The binder covers a mostly beta-strand surface of heat shock protein HslJ from Flavobacterium, where exposed backbone edges run alongside hydrophobic side chains.

Target sequence: MSGDKLPYSVRIEIVKEGQSIKLSGCGNYITDFRLHDIWVLEKLNGEIVTSENFARELPNLEINSISNTFMGFAGCNRMNGTIFFEKGLLRFTDVVTTKMACGENNKEVVFLKTLQSTTHYKVENLRLTLTNSSGNKLVFKKVD

Starting minibinder, 93 residues: QLFSSYSKKDLDFDEFFGLFLEDENGEKSKLQVYIKGDKVTISLENLPSSLKGATKASFKIEKKDDKKKVIKAFDNLILESSDDNTTTFKVKN

Binder strand 1 pairs with the target from S24 to I30, and binder strand 4 pairs with it from S9 to V15. Every structure and binding outcome here comes from computation, not experiment. Each mutant is made from the best design so far, called the parent.

## Mutant 1

L to A at position 51 and K to T at 52 alter a loop, where leucine touches target I14 and L23 and lysine's backbone bonds to target K16. The mutant is predicted to perform like the parent, which stays. Alanine loses the packing and threonine keeps the bond, suggesting this leucine is dispensable.

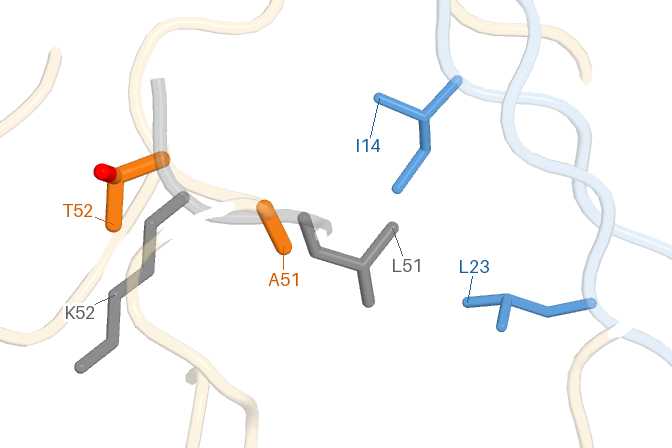
L to A at 51 and K to T at 52 (old side chains gray, new orange), with target I14 and L23 (blue). Each close-up shows one of several predicted models, with close polar atoms joined by dashes; the text follows the consensus of the predictions, so the two can differ.

## Mutant 2

The mutations are Q to K at position 1, F to Y at 13, F to M at 16 and Q to H at 32. Only F16 has substantial contacts, including target I30, D32 and F85. The modelled complex is about as stable, so the parent stays. M16 keeps only target I30, which binder H32 now also covers, perhaps compensating.

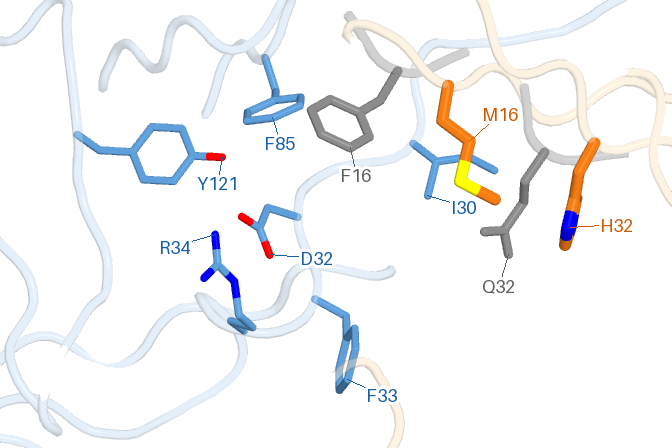
F to M at 16 and Q to H at 32, with target I30, D32 and F85.

## Mutant 3

K to P at position 8 joins G to R at 18, E to D at 24 and F to L at 59. K8 is peripheral, G18 pairs with target N28, E24 touches target K22, and F59 covers target V10 and I12. Predicted binding is steady, and the parent stays. R18 adds target I30 while D24 and L59 lose some packing, possibly an even trade.

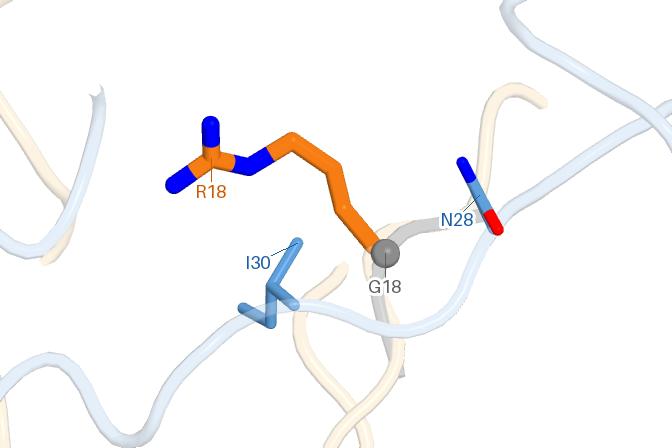
G to R at 18, with target N28 and I30.

## Mutant 4

Next come Y to R at position 6, S to L at 58, F to Y at 59 and K to R at 64. The originals contact, respectively, target F33, E13, V10 with I12, and the loop around P7. This is a worse predicted binder. R6 trades aromatic packing for a likely repulsion with target K142, and R64 loses target D4 and C26. Either could contribute.

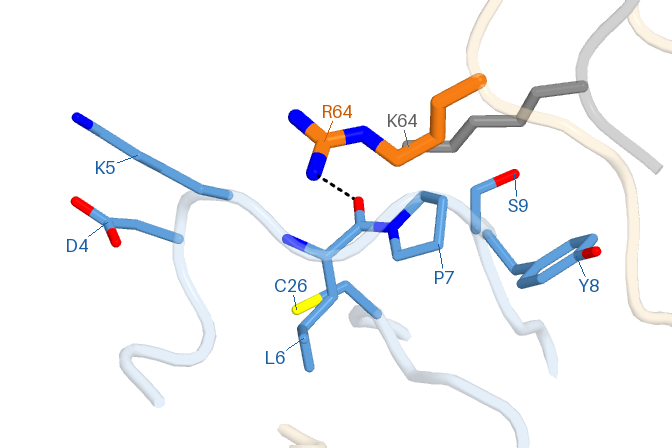
K to R at 64, with target D4 through S9 and C26.

## Mutant 5

F to Y at position 17 and F to L at 20 change strand 1, where F17 rests on target Y29 and F20 meets target G3, L6 and C26. The mutant is predicted to outperform the parent and replaces it. Y17 adds target K87, L20 moves to target N28 and I30, and binder F13 reaches target D32 and R34. The shifted strand pairing may explain the gain.

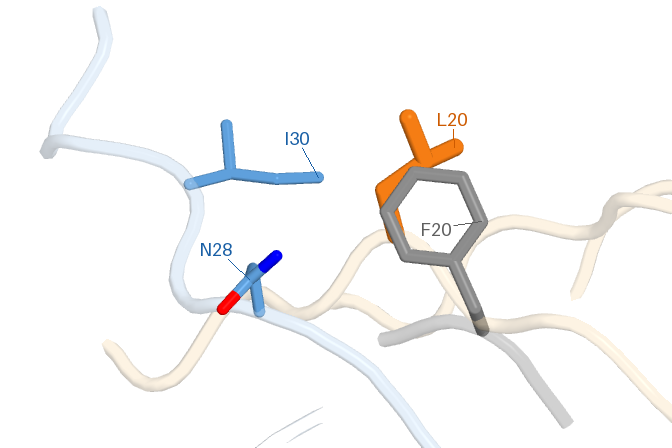
F to L at 20, with target N28 and I30 and the old binder overlaid on the new pose.

## Mutant 6

A to I at position 54 accompanies E to M at 62. Alanine touches target I14, and glutamate pairs with the backbone of target S9. Together the mutations destabilize the modelled complex. They add packing on target K16 and R11, but binder L19 and L31 lose hydrophobic contacts around target V10, which may matter more.

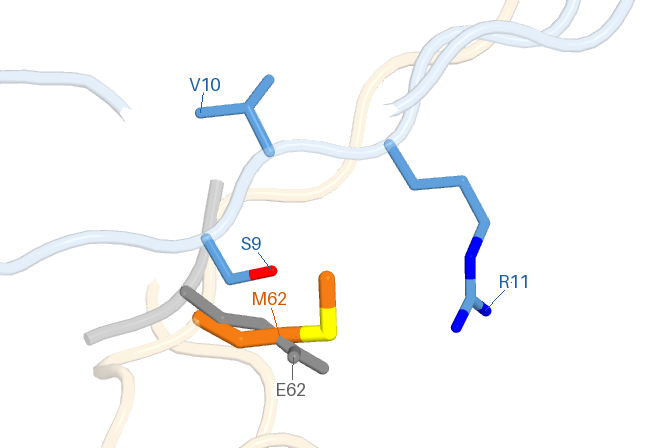
E to M at 62, with target S9, V10 and R11.

## Mutant 7

K to Q at position 64 and K to E at 69 replace one lysine gripping the target's P7 loop and another near target K87. Predicted binding is lower. The pose shifts, and Q64 loses target G3 and C26, which may outweigh removing a like-charge pair at 69.

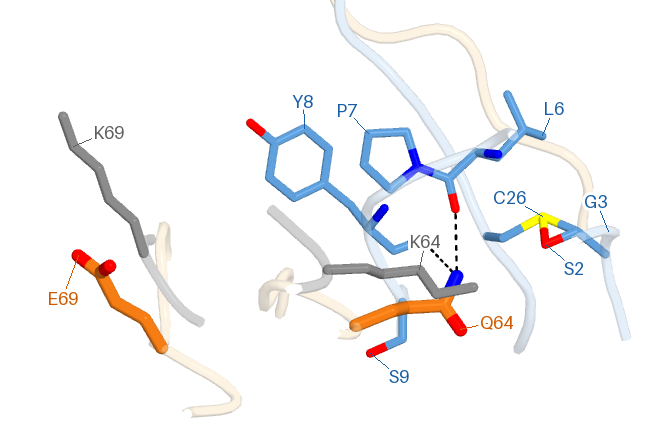
K to Q at 64 and K to E at 69, with target G3, P7 and C26.

## Mutant 8

D to E at position 23 comes with L to W at 51. Aspartate grazes target S2, and leucine touches target I14. The mutant is predicted to bind about as well as the parent, which stays. E23 remains peripheral and W51 adds target I12, so extra bulk at 51 seems to offer little.

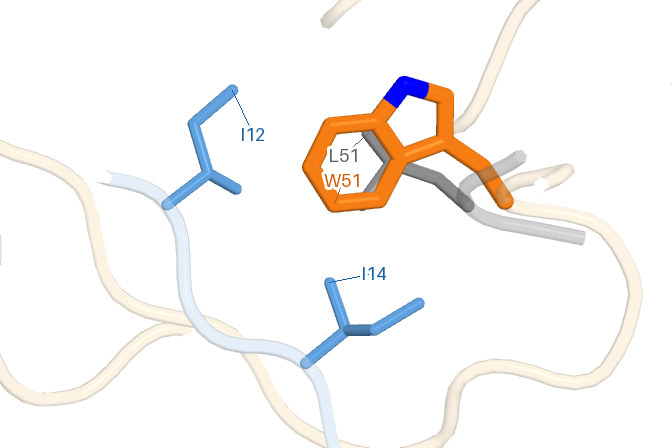
L to W at 51, with target I12 and I14.

## Mutant 9

This combines F to Y at position 16, L to Y at 47, E to M at 62 and K to S at 68. F16 covers target I30 through F33 and F85, E62 pairs with target S9, and the others lack steady contacts. It outperforms the parent in prediction, and all four carry forward.

Y16 keeps most of its contacts, Y47 reaches target L23, and M62 lies against target S9 and R11. Added packing plausibly helps, though methionine at 62 also appears in the unsuccessful mutant 6.

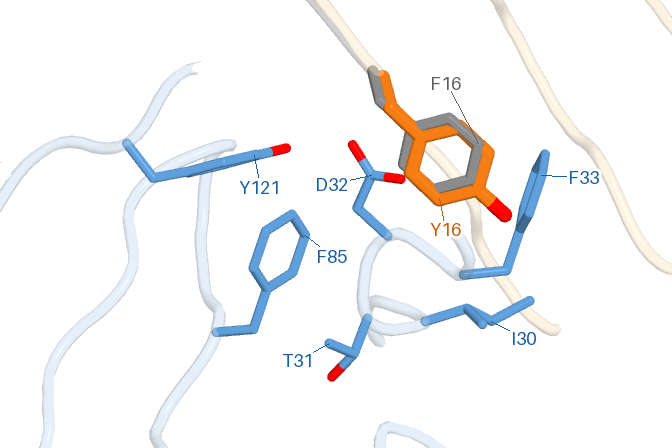
F to Y at 16, with target I30 through F33 and F85.

## Mutant 10

S to D at position 58 and F to E at 59 change strand 4, where serine pairs with target E13 and phenylalanine touches target V10. They greatly destabilize the modelled complex. The pose shifts and neither acid holds a contact, probably because negative charge suits neither the hydrophobic patch nor target E13.

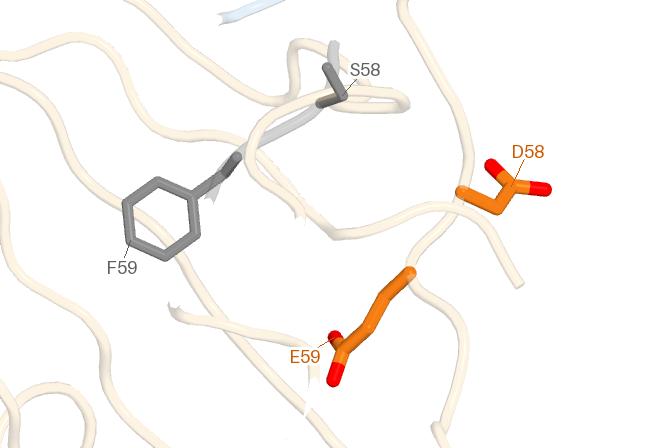
S to D at 58 and F to E at 59, with the old binder overlaid on the new pose.

## Mutant 11

The mutations are L to Y at position 20, Y to E at 34, S to L at 50 and T to M at 55. L20 touches target I30, Y34 touches target F33, S50 is peripheral, and T55 bonds to target V15. Predicted binding is far lower. L50 gains contacts, but the other three shed the I30 and F33 packing and one V15 bond, a likely combined cost.

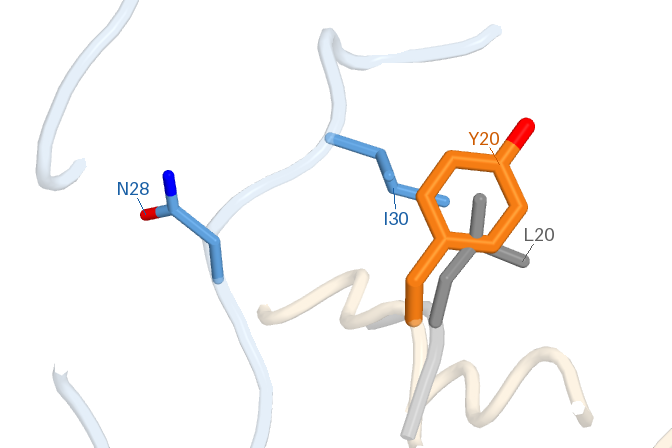
L to Y at 20, with target N28 and I30.

## Mutant 12

L to E at position 20 and M to Y at 62 replace side chains resting on target I30 and on target S9 and R11, respectively. This is a worse predicted binder. Y62 hydrogen-bonds to target R11, but E20 slides to target L6 and C26 while binder F13 loses target F33 and R34. That rearrangement may be responsible.

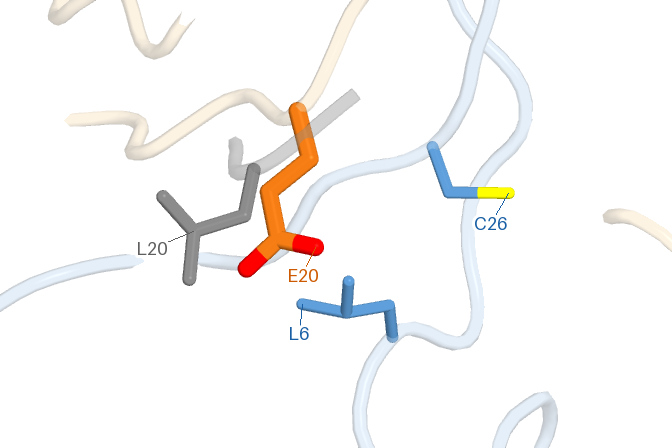
L to E at 20, with target L6 and C26 and the old binder overlaid on the new pose.

## Mutant 13

F to M at position 13 joins D to E at 14, Y to H at 34 and S to E at 50. F13 covers target D32 through R34, Y34 touches target F33, and the others make little contact. The mutant is predicted to underperform the parent badly. E14 forms a salt bridge with target R34 and E50 reaches target L23, apparently too little to replace the packing lost at 13 and 34.

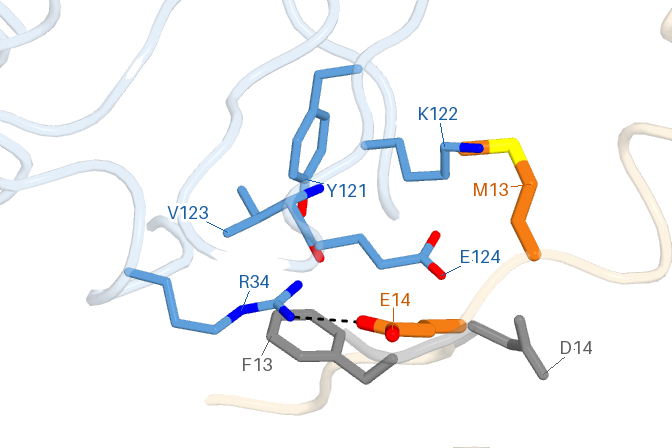
F to M at 13 and D to E at 14, with target R34 and the old binder overlaid on the new pose.

## Mutant 14

Here Y to I at position 16 accompanies S to W at 50, T to M at 55 and M to Q at 62. Y16 covers target T31 through F33 and F85, S50 is peripheral, T55 bonds to target V15, and M62 touches target S9 and R11. The set destabilizes the modelled complex. W50 gains hydrophobic contacts in a shifted pose, but losses at the other three, including target F85, one V15 bond and R11, may dominate.

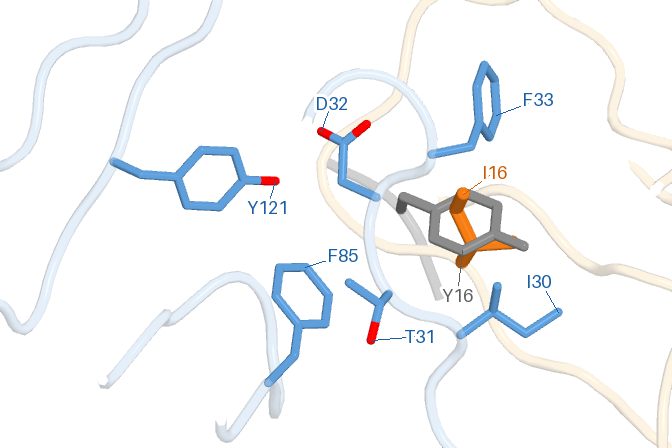
Y to I at 16, with target I30, F33 and F85.

## Mutant 15

Y to L at position 17 and Y to H at 34 replace tyrosines touching target K87 and F33. Predicted binding is lower. The pose shifts, L17 settles on target N28 and Y29, and H34 holds no contact. Binder K8 and F13 also leave target F33, so uncovering that ring is a plausible cause.

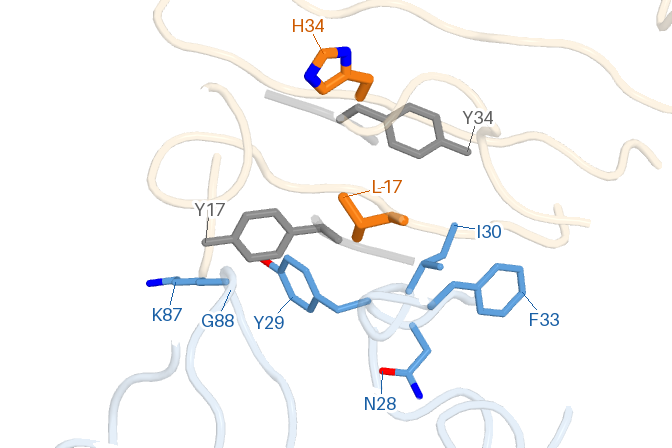
Y to L at 17 and Y to H at 34, with target Y29, F33 and K87.

## Mutant 16

Y to F at position 16 comes with K to L at 67. Tyrosine covers target T31 through F33 and F85, while lysine sits near target R11. This is a worse predicted binder. L67 makes only glancing contact, and F16 holds just target I30 in a shifted pose. The hydroxyl may help seat the ring, though its effect is not isolated.

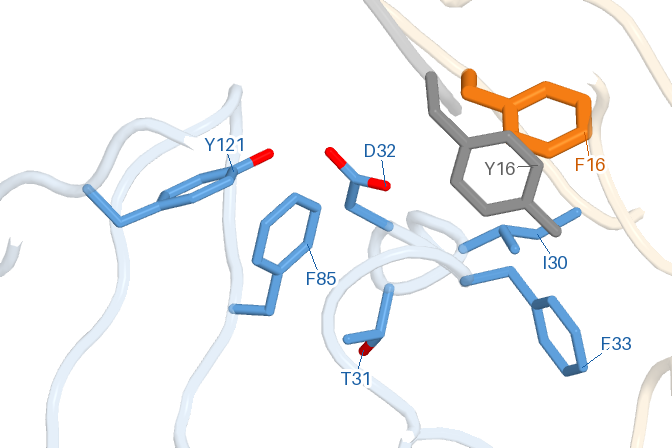
Y to F at 16, with target I30, D32 and F85.

## Mutant 17

K to L at position 9 and L to K at 11 swap two loop residues. K9 has no steady contact, and L11 brushes target F33 and R34. The mutant is predicted to outperform the parent and replaces it. K11's backbone takes over from binder F13 in bonding to target R34, while binder Q1, L2 and Y6 gain target I66, L6 and I30. The benefit may come from this repositioning.

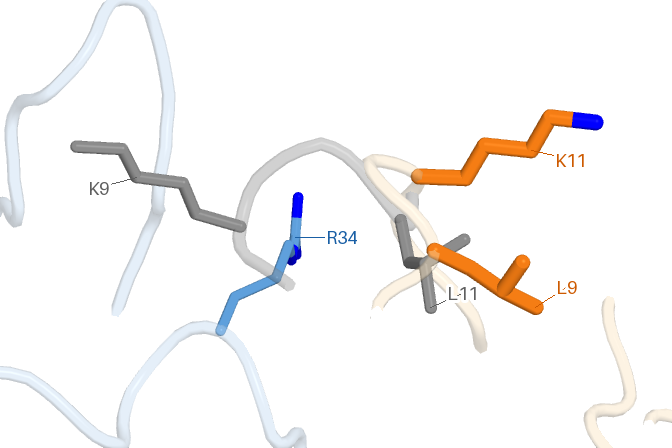
K to L at 9 and L to K at 11, with target R34 and the old binder overlaid on the new pose.

## Mutant 18

E to D at position 24 joins I to L at 61. Glutamate touches target K22, and isoleucine rests on target Y8 and V10. Predicted binding is far lower. D24 only grazes K22, L61 loses V10, and binder loop contacts with target F33 and R34 disappear. Mutant 3 tolerates D24, so suspicion falls on position 61, although the parents differ.

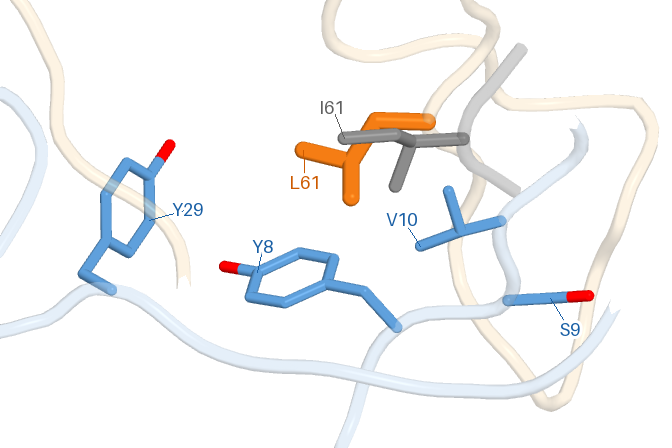
I to L at 61, with target Y8, S9, V10 and Y29.

## What this target wants

Mutant 17 is the overall best, predicted to bind far better than the start. It carries the mutations of mutants 5, 9 and 17.

Final sequence: QLFSSYSKLDKDFDEYYGLLLEDENGEKSKLQVYIKGDKVTISLENYPSSLKGATKASFKIMKKDDKSKVIKAFDNLILESSDDNTTTFKVKN

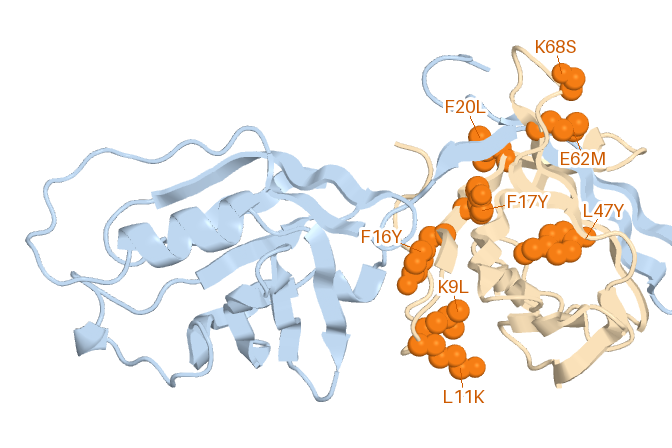
The final complex, with the target pale blue, the binder pale orange and mutated side chains as orange spheres.

The predictions favor two binder strands paired with the target's backbone, at positions 16 to 22 and 55 to 62. Hydrophobic binder residues L19, L21, F59 and I61 cover the target's Y8, V10 and I12 patch. Favored designs also have tyrosines at 16 and 17, leucine at 20, and hydrogen-bonding side chains in T55 and K64, with the loop from 6 to 12 engaging target F33 and R34. Position 51 appears to tolerate both small and large side chains.

The predictions disfavor acids at 58 and 59, leucine at 61, and replacing binder Y34, even though it has no steady target contact in the final model. Extra packing at 50 never rescues a mutant. Because the mutations all come in groups, each single-position preference remains an inference.